A phenylalanine on a surface loop of alpha-tubulin N-acetyltransferase from Saprolegniaceae marks the site studied here, with prolines and arginines around it. The binder is a helical minibinder of 73 residues. All structures and outcomes below are model predictions, and none has been checked by experiment.

Target sequence: MDLEWRGISCPASMRCCTLDELLATLPSDRERLEAQIDRLGEQSAEAQGLRQPITSMVLVQSPKSLDEGHIVHVLVDDRQNGEIVGYLKTGTKHLYYMTAAGAYKEMDPVCVLDFYVVQQRHGHGAMLFRSMLERLQLRAKDLAYDRPSPKLGPFLAKYFGLRSFVPQSNRFVLFDAYFETTQ

Starting binder sequence: MSFVQEIMEQGKGLSDEEWLKFLDRLEESLREQYKNQEGSEEKMTEEELDEKLQDVANVKLYVQMRMEEKAKQ

A model of the two together, with the target as the first chain:
């Protein structure tokens, strides 16, 4: 479903791409951009109460990230000398899902693993999320959400109707709609 | 029984507002238990604390989204 984002306003100078695309197109800025990702990863960890970042240049280059197909989607503000002002990391995880009946089943969903924007309530998160869905050719219901923030839930409910889920003991939220075959 | 299942059972019958208060108290209790556990035989690791706090956060999200659904009717 194509989303109607009429209530979200962003400057025209903003663009979304992957971190790999950004580093490839701005090779002379590589060191600066890598430092920005590391700094944002630290800010994301702090915002989530984590002891250490789950996104950094070392981590994105790790064998685990390659095995899980991690993609770092980035929002760039070209007015600020091409500054990265937010990111969203996706990847595939092997999960044990507990159904409402108490049975477990194994699955390998594509997940939102980390999601951070520097300036909140400016539509930046929505731009990143839409860009990620378009790139991956997925619907919001087709994803698992690692450590979803209190703000992400209402966003998903408002724009995608995603509300009901069975609470899990594995950090992830999969909405009940994930298991439905309808669009 | 998983910790999430224990939370859901213990909160059974609470209103949404009572749920949020219960979950806040549980979160505080977990942090206090971790802080005060030196010398205890059943110590909680920092990783175990983080896992339990995330379980509480996800149940809190579940309650909050249910509250938002009721408010839109």
């Amino acid at each position: 479903m194509d989303l109607e984002w009429r209530g979200i306003s962003c400057p025209a100078s903003m663009r979304c791409c992957t971190l790999d695309e950004l580093l490839a197109t701005l090779p002379s800025d590589r060191e600066r951009l890598e430092a920005q990702i590391d700094r944002l990863g630290e800010q994301s960890a702090e915002a989530q109460g984590l002891r250490q970042p789950i996104t950094s240049m070392v981590l994105v280059q790790s064998p685990k990230s390659l095995d899980e197909g991690h993609i770092v989607h980035v929002l760039v503000d070209d007015r600020q000398n091409g500054e990265i002002v937010g990111y969203l990391k996706t990847g595939t995880k092997h999960l044990y899902y507990m159904t409402a009946a108490g049975a477990y089943k194994e699955m390998d969903p594509v997940c939102v693993l980390d999601f951070y924007v520097v300036q909140q309530r400016h539509g930046h998160g929505a731009m990143l999320f839409r860009s990620m869905l378009e790139r991956l050719q997925l619907r919001a219901k087709d994803l698992a959400y690692d450590r979803p923030s209190p703000k992400l839930g209402p966003f998903l409910a408002k724009y995608f109707g995603l509300r009901s889920f069975v609470p899990q003991s594995n950090r992830f939220v999969l909405f009940d709609a994930y298991f439905e075959t309808t669009q | 029984m998983s910790f999430v299942q224990e939370i859901m059972e213990q909160g059974k019958g609470l209103s949404d507002e009572e749920w949020l208060k219960f979950l806040d108290r549980l979160e505080e209790s977990l942090r206090e238990q971790y802080k005060n556990q030196e010398g205890s035989e059943e110590k909680m690791t920092e990783e175990e604390l983080d896992e339990k706090l995330q379980d509480v956060a996800n149940v809190k999200l579940y309650v909050q989204m249910r509250m938002e659904e009721k408010a839109k009717q």

Each candidate is made by editing the running best, which at first is the starting binder.

## Candidate 1

Q: Gln5, in the binder's first helix, rests on target Met98, and Glu68, in its third helix, rests on target Pro154. How would you characterise the predicted outcome of Gln5→Thr + Glu68→Ser?

A: Predicted binding is essentially unchanged, and the edits are not kept. Neither shorter side chain keeps a steady contact with the target, which suggests that the original contacts contribute little.

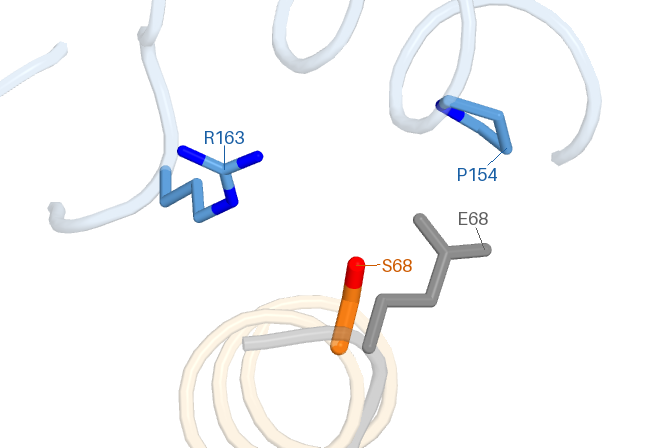
Glu68→Ser near target Pro154 and Arg163, with the old side chain in gray, the new one in orange and target residues in blue. Each close-up shows one of several predicted models, with close polar atoms joined by dashes; some don't hold up in repeat predictions, and the text doesn't count them.

## Candidate 2

Q: Asp50, in the binder's third helix, forms a salt bridge with Arg51 on a target loop. Where does the Asp50→Asn variant land relative to the running best?

A: Below it in predicted binding, so Asp50 stays. Asn50 loses the bridge and only grazes target Gly49. Asparagine is about the size of aspartate but neutral, so the missing negative charge is the likely cause.

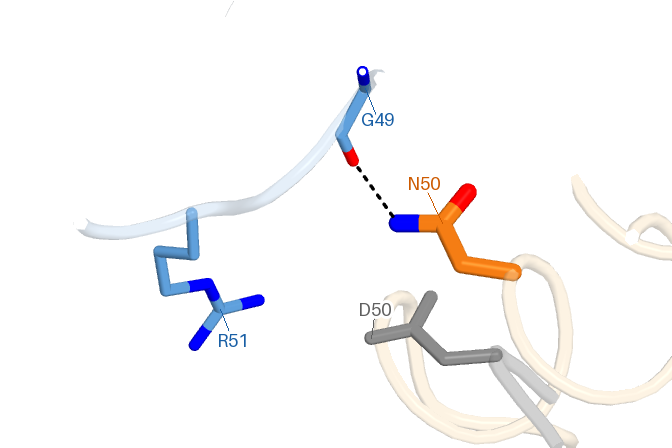
Asp50→Asn with target Gly49 and Arg51.

## Candidate 3

Q: Binder Gln5 touches target Met98, while Glu46, in the third helix, lies against target Arg51 and forms a salt bridge with it. If we swap in Gln5→Glu + Glu46→Asp, does the binder hold on any differently?

A: Not really; the predicted hold is as before, and neither edit is carried forward. Glu5 still touches Met98, and Asp46 retains both the packing and the bridge. Arginine's long, flexible side chain can probably accommodate the shorter acid.

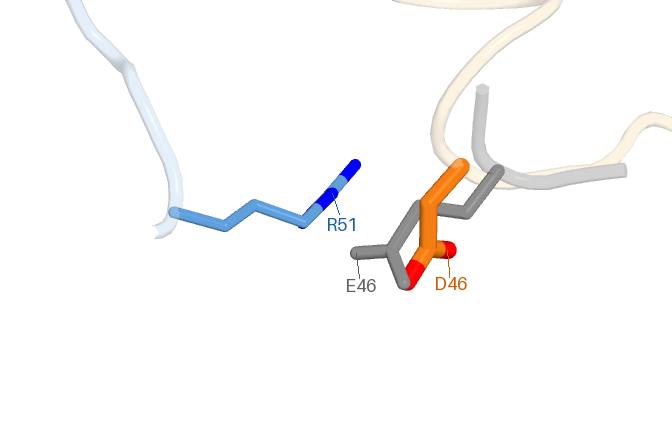
Glu46→Asp with target Arg51.

## Candidate 4

Q: Glu69, late in the binder's third helix, packs against target Arg163 and pairs with its charge. Does binding rise after Glu69→Asp?

A: No, it is predicted to stay flat, and Glu69 remains. Asp69 makes the same contacts with Arg163. Removing a methylene group leaves the charge intact, and either acid appears able to reach.

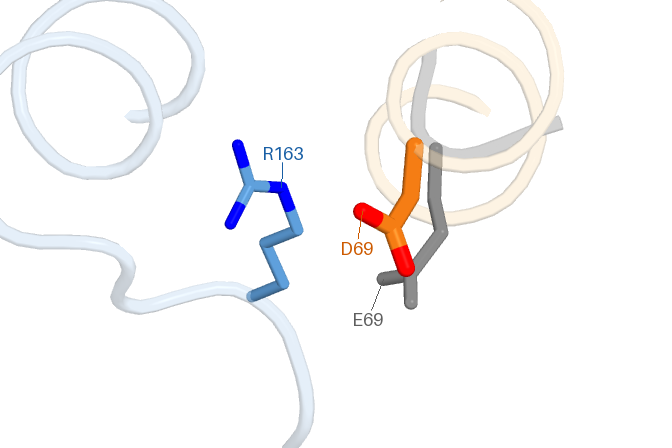
Glu69→Asp with target Arg163.

## Candidate 5

Q: Met8, in the binder's first helix, just brushes target Pro167. How would you characterise the predicted outcome of Met8→Trp?

A: Predicted binding is severely impaired, and the edit is discarded. The model can no longer place the binder reliably, so there are no new contacts to read. A rigid indole may not fit where flexible methionine does, either against the target or among the binder's own helices.

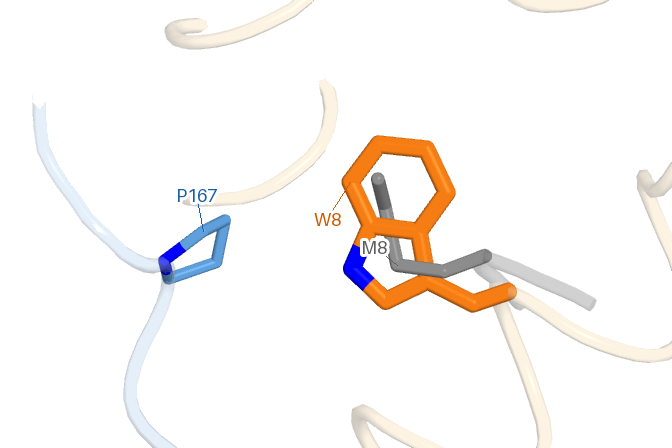
Met8→Trp with target Pro167.

## Candidate 6

Q: Asn58, midway along the binder's third helix, hydrogen-bonds to the backbone of target Arg171. Where does the Asn58→Met variant land relative to the running best?

A: Above it in predicted binding, and it becomes the running best. Met58 gives up the hydrogen bond but nestles against target Pro167, Arg171 and Val173. Elsewhere, binder Met65 loses touch with target Arg163. Proline, valine and the stem of arginine offer a nonpolar surface, and covering it plausibly outweighs those losses.

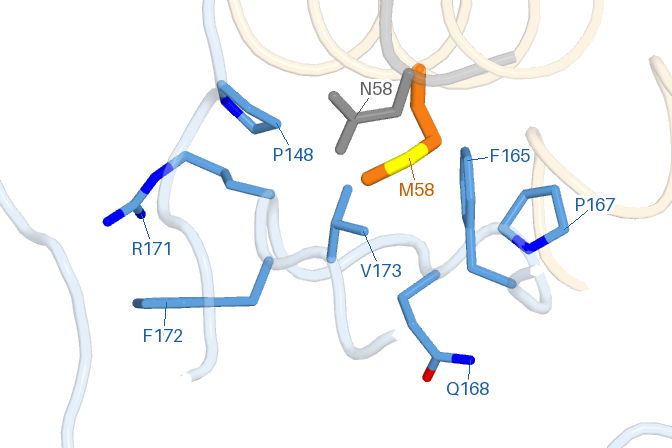
Asn58→Met among target Pro148, Phe165, Pro167, Gln168, Arg171, Phe172 and Val173.

## Candidate 7

Q: Binder Met58 now sits on target Pro167, Arg171 and Val173. Two turns along the helix, Met65 touches target Gly153 and Phe175. If we swap in Met58→Asn + Met65→Phe, does the binder hold on any differently?

A: Yes, it is predicted to hold on far better, and this becomes the running best. Asn58 recovers its hydrogen bond to the Arg171 backbone and also touches Val173. Phe65 lies against target Gly153, Ala157, Arg163 and Phe165.

The binder also shifts on the target. Its Ser2 and the backbone of its Val4 gain hydrogen bonds to Ser169, and Val4 reaches Gln168. Meanwhile, binder Leu61, Glu68 and Glu69 leave Pro148, Pro154 and Arg163, respectively.

Because position 58 has reverted, this design differs from the start only by Met65→Phe, which isolates that edit as the source of a large predicted gain over the start. Small glycine and alanine residues on the target helix probably leave room for a flat ring, with Phe165 as an aromatic neighbour. Whether Met58 would help alongside Phe65 is untested.

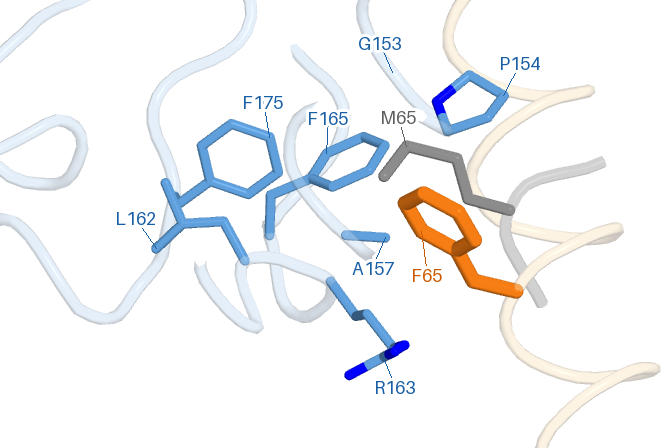
Met65→Phe among target Gly153, Pro154, Ala157, Leu162, Arg163, Phe165 and Phe175.

## Candidate 8

Q: Gln54, in the binder's third helix, packs against target Arg147 and Arg171 and hydrogen-bonds to the backbone of Pro148. Does binding rise after Gln54→Arg?

A: No, it is predicted to fall sharply, so Gln54 stays. No trustworthy bound arrangement emerges. The likely difficulty is that a longer, positive side chain must fit beside target arginines, where the neutral amide avoids repulsion and finds a backbone partner.

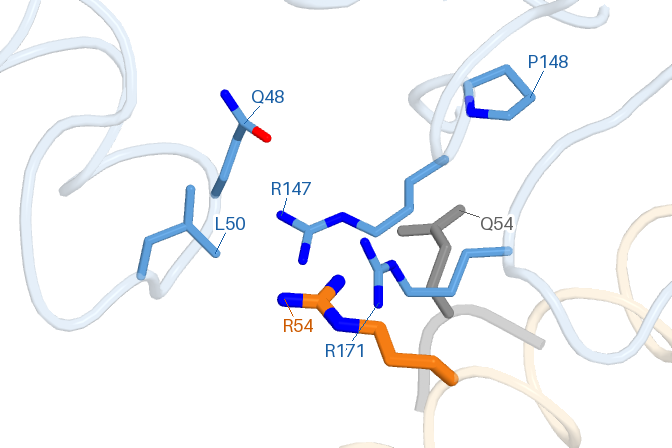
Gln54→Arg among target Gln48, Leu50, Arg147, Pro148 and Arg171.

## Candidate 9

Q: Lys35, in the binder's second helix, has no lasting contact with the target, while Glu46 still lies against target Arg51 in a salt bridge. How would you characterise the predicted outcome of Lys35→Glu + Glu46→Asp?

A: Predicted binding is about the same, and neither edit is kept. Glu35 also stays clear of the target, and Asp46 preserves the contacts with Arg51. The charge reversal presumably lies too far from the interface to matter.

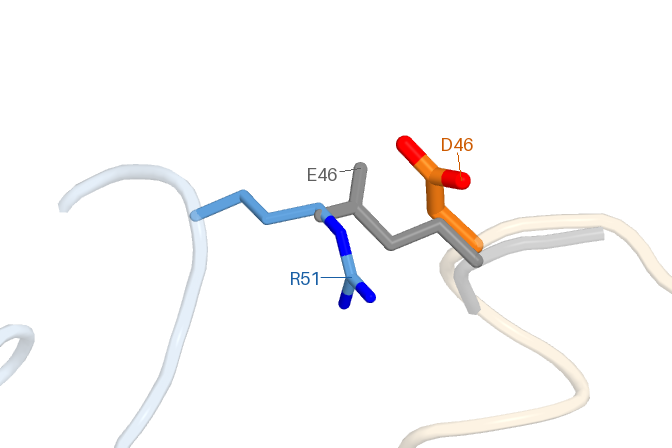
Glu46→Asp beside target Arg51.

## Candidate 10

Q: Leu61, in the binder's third helix, rests on target Gly153 and Phe165, while Glu69 now lacks a steady partner. Where does the Leu61→Met + Glu69→Asp variant land relative to the running best?

A: On par in predicted binding, so the running best stands. Met61 keeps Phe165 and trades Gly153 for Val173. Asp69 forms a salt bridge with target Arg163, and the backbone of binder Phe65 gains a hydrogen bond to that arginine. The added polar contacts bring no evident benefit, though one edit could be masking the other.

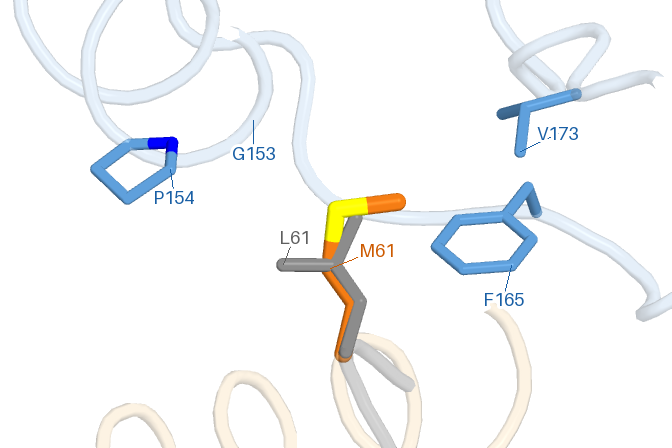
Leu61→Met with target Gly153, Pro154, Phe165 and Val173.

## Candidate 11

Q: Binder Leu61 touches target Gly153 and Phe165. If we swap in Leu61→Met alone, does the binder hold on any differently?

A: Not really; the model expects a similar hold, and Leu61 is retained. Met61 again lies on Phe165 and Val173. This nonpolar patch seems to accept either medium-sized hydrophobic side chain, which argues against a hidden penalty from Met61 in the previous candidate.

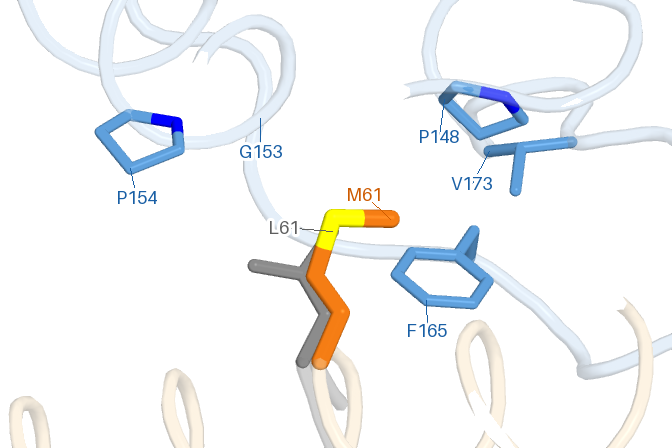
Leu61→Met among target Pro148, Gly153, Pro154, Phe165 and Val173.

## Candidate 12

Q: In the binder's third helix, Glu51 packs against target Asn170 and Arg171, forming a salt bridge with the latter, and Tyr62 lies on target Phe165 and Pro167. Does binding rise after Glu51→Leu + Tyr62→Phe?

A: No, predicted binding drops steeply, and both edits are dropped. The model finds no dependable placement for the binder. Leucine cannot pair with Arg171 and would face a polar loop, which is a plausible cause. However, phenylalanine also lacks the tyrosine's hydroxyl, and neither edit is tried alone, so the loss cannot be assigned to one.

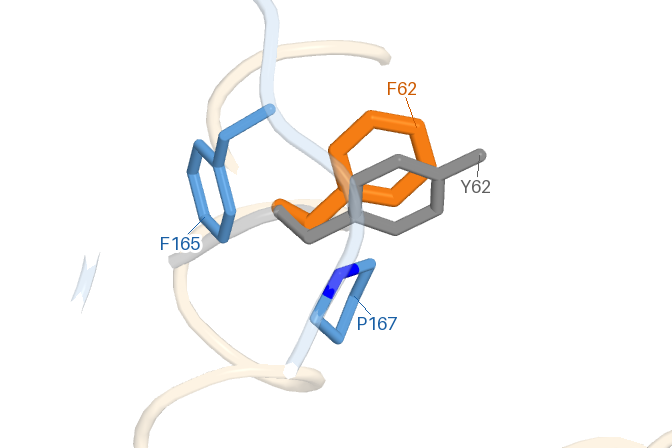
Tyr62→Phe with target Phe165 and Pro167, the variant laid onto the earlier design's pose.

## Candidate 13

Q: Binder Glu46 packs and pairs with target Arg51, whereas Glu69 makes no stable target contact. How would you characterise the predicted outcome of Glu46→Asp + Glu69→Asp?

A: Predicted binding is effectively unchanged, and both glutamates stay. Asp46 maintains the Arg51 contacts, while Asp69 bridges to Arg163 and the Phe65 backbone again hydrogen-bonds to that residue. Acid length seems to matter little at either end of this helix.

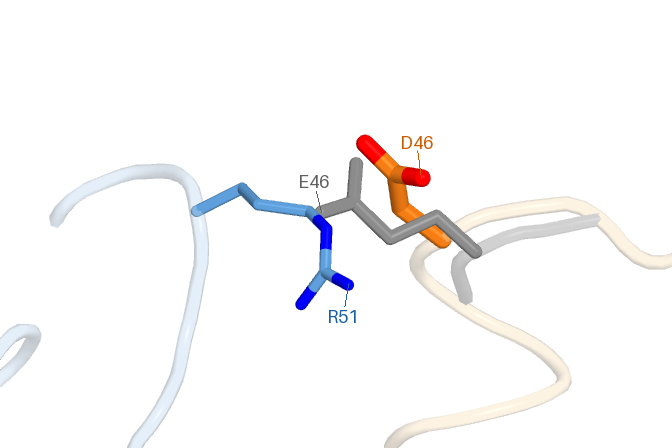
Glu46→Asp next to target Arg51.

## Candidate 14

Q: Binder Glu69 has no steady partner on the target. Where does the variant with only Glu69→Asp land relative to the running best?

A: Level with it in predicted binding, so the edit is not adopted. The Asp69 salt bridge and the Phe65 backbone hydrogen bond to target Arg163 both appear, tying them to this edit. The contacts do not explain the flat result, although charged groups at an interface's edge often gain little by trading water for each other.

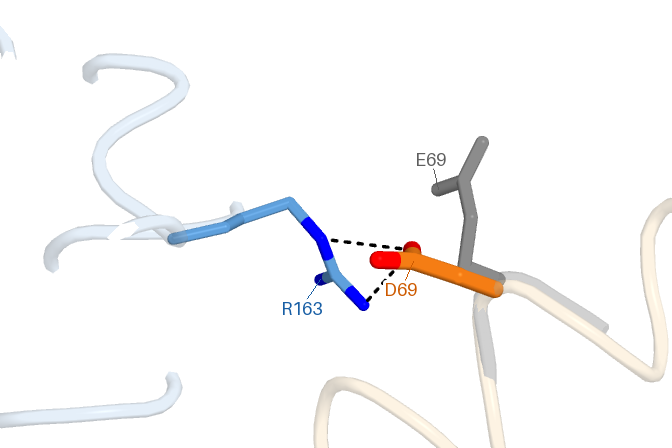
Glu69→Asp beside target Arg163.

## Candidate 15

Q: Ser2, in the binder's opening loop, hydrogen-bonds to target Ser169. Val4, in the first helix, packs on target Pro167, Gln168 and Ser169, and its backbone also bonds to Ser169. If we swap in Ser2→Tyr + Val4→Tyr, does the binder hold on any differently?

A: Yes, it is predicted to lose much of its hold, and the edits are rejected. The bound arrangement becomes too uncertain to interpret. Bulky rings may prevent the close approach that the hydrogen bonds require, though either edit or both could be responsible.

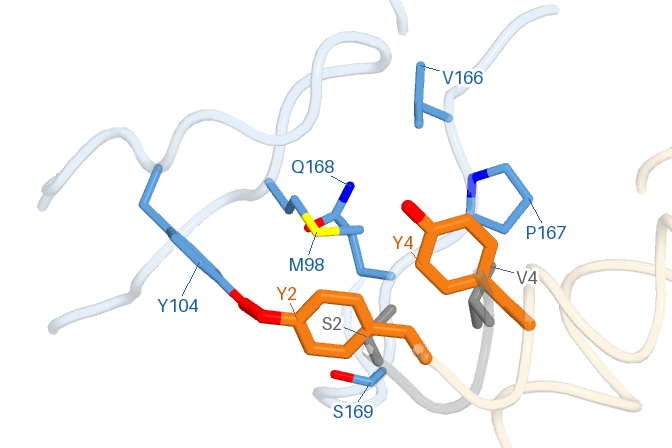
Ser2→Tyr + Val4→Tyr with target Met98, Tyr104, Val166, Pro167, Gln168 and Ser169.

## The overall best

Candidate 7 is the best design. Its only net edit is Met65→Phe, and it is predicted to bind far better than the start, with a confidently modelled interface.

Final binder sequence: MSFVQEIMEQGKGLSDEEWLKFLDRLEESLREQYKNQEGSEEKMTEEELDEKLQDVANVKLYVQFRMEEKAKQ

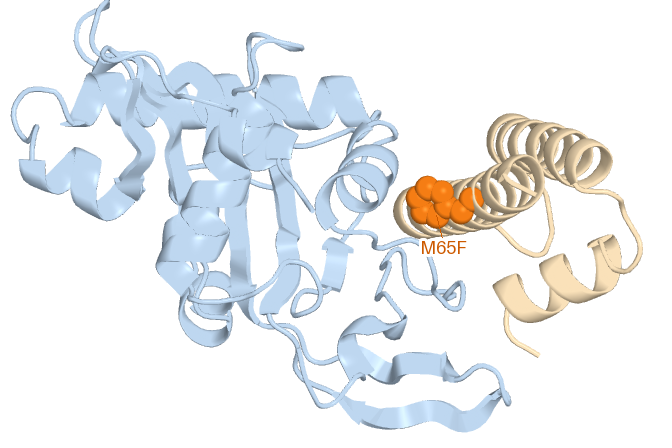
The final complex, with the target in pale blue, the binder in pale orange and the side chain that differs from the start as orange spheres.

## What the predictions favor

The binder's third helix carries most of the interface. The predictions most clearly favor phenylalanine at binder position 65, against target Gly153, Ala157, Arg163 and Phe165. Leucine or methionine serves at 61, and Tyr62 covers target Phe165 and Pro167. Asn58 supplies a backbone hydrogen bond in the best design, although methionine fares better there when position 65 is also methionine.

Toward the target's Arg51 and Arg171, the predictions favor acidic or neutral polar side chains. Either acid works at binder position 46. Aspartate beats asparagine at 50 in the starting design, although in the final pose it touches target Leu50 instead of bridging to Arg51. Binder Glu51 pairs with Arg171, Gln54 bonds to the Pro148 backbone, and the untested Asp55 bonds to the backbone of Asn170 and Arg171.

At the binder's N-terminus, the models favor keeping compact Ser2 and Val4 against the target's Ser169 loop. The edits tried at 5, 35, 68 and 69 make little predicted difference, even when they add a salt bridge. The changes to avoid are tryptophan at 8, arginine at 54, tyrosines at 2 and 4 together, and the pairing of Leu51 with Phe62.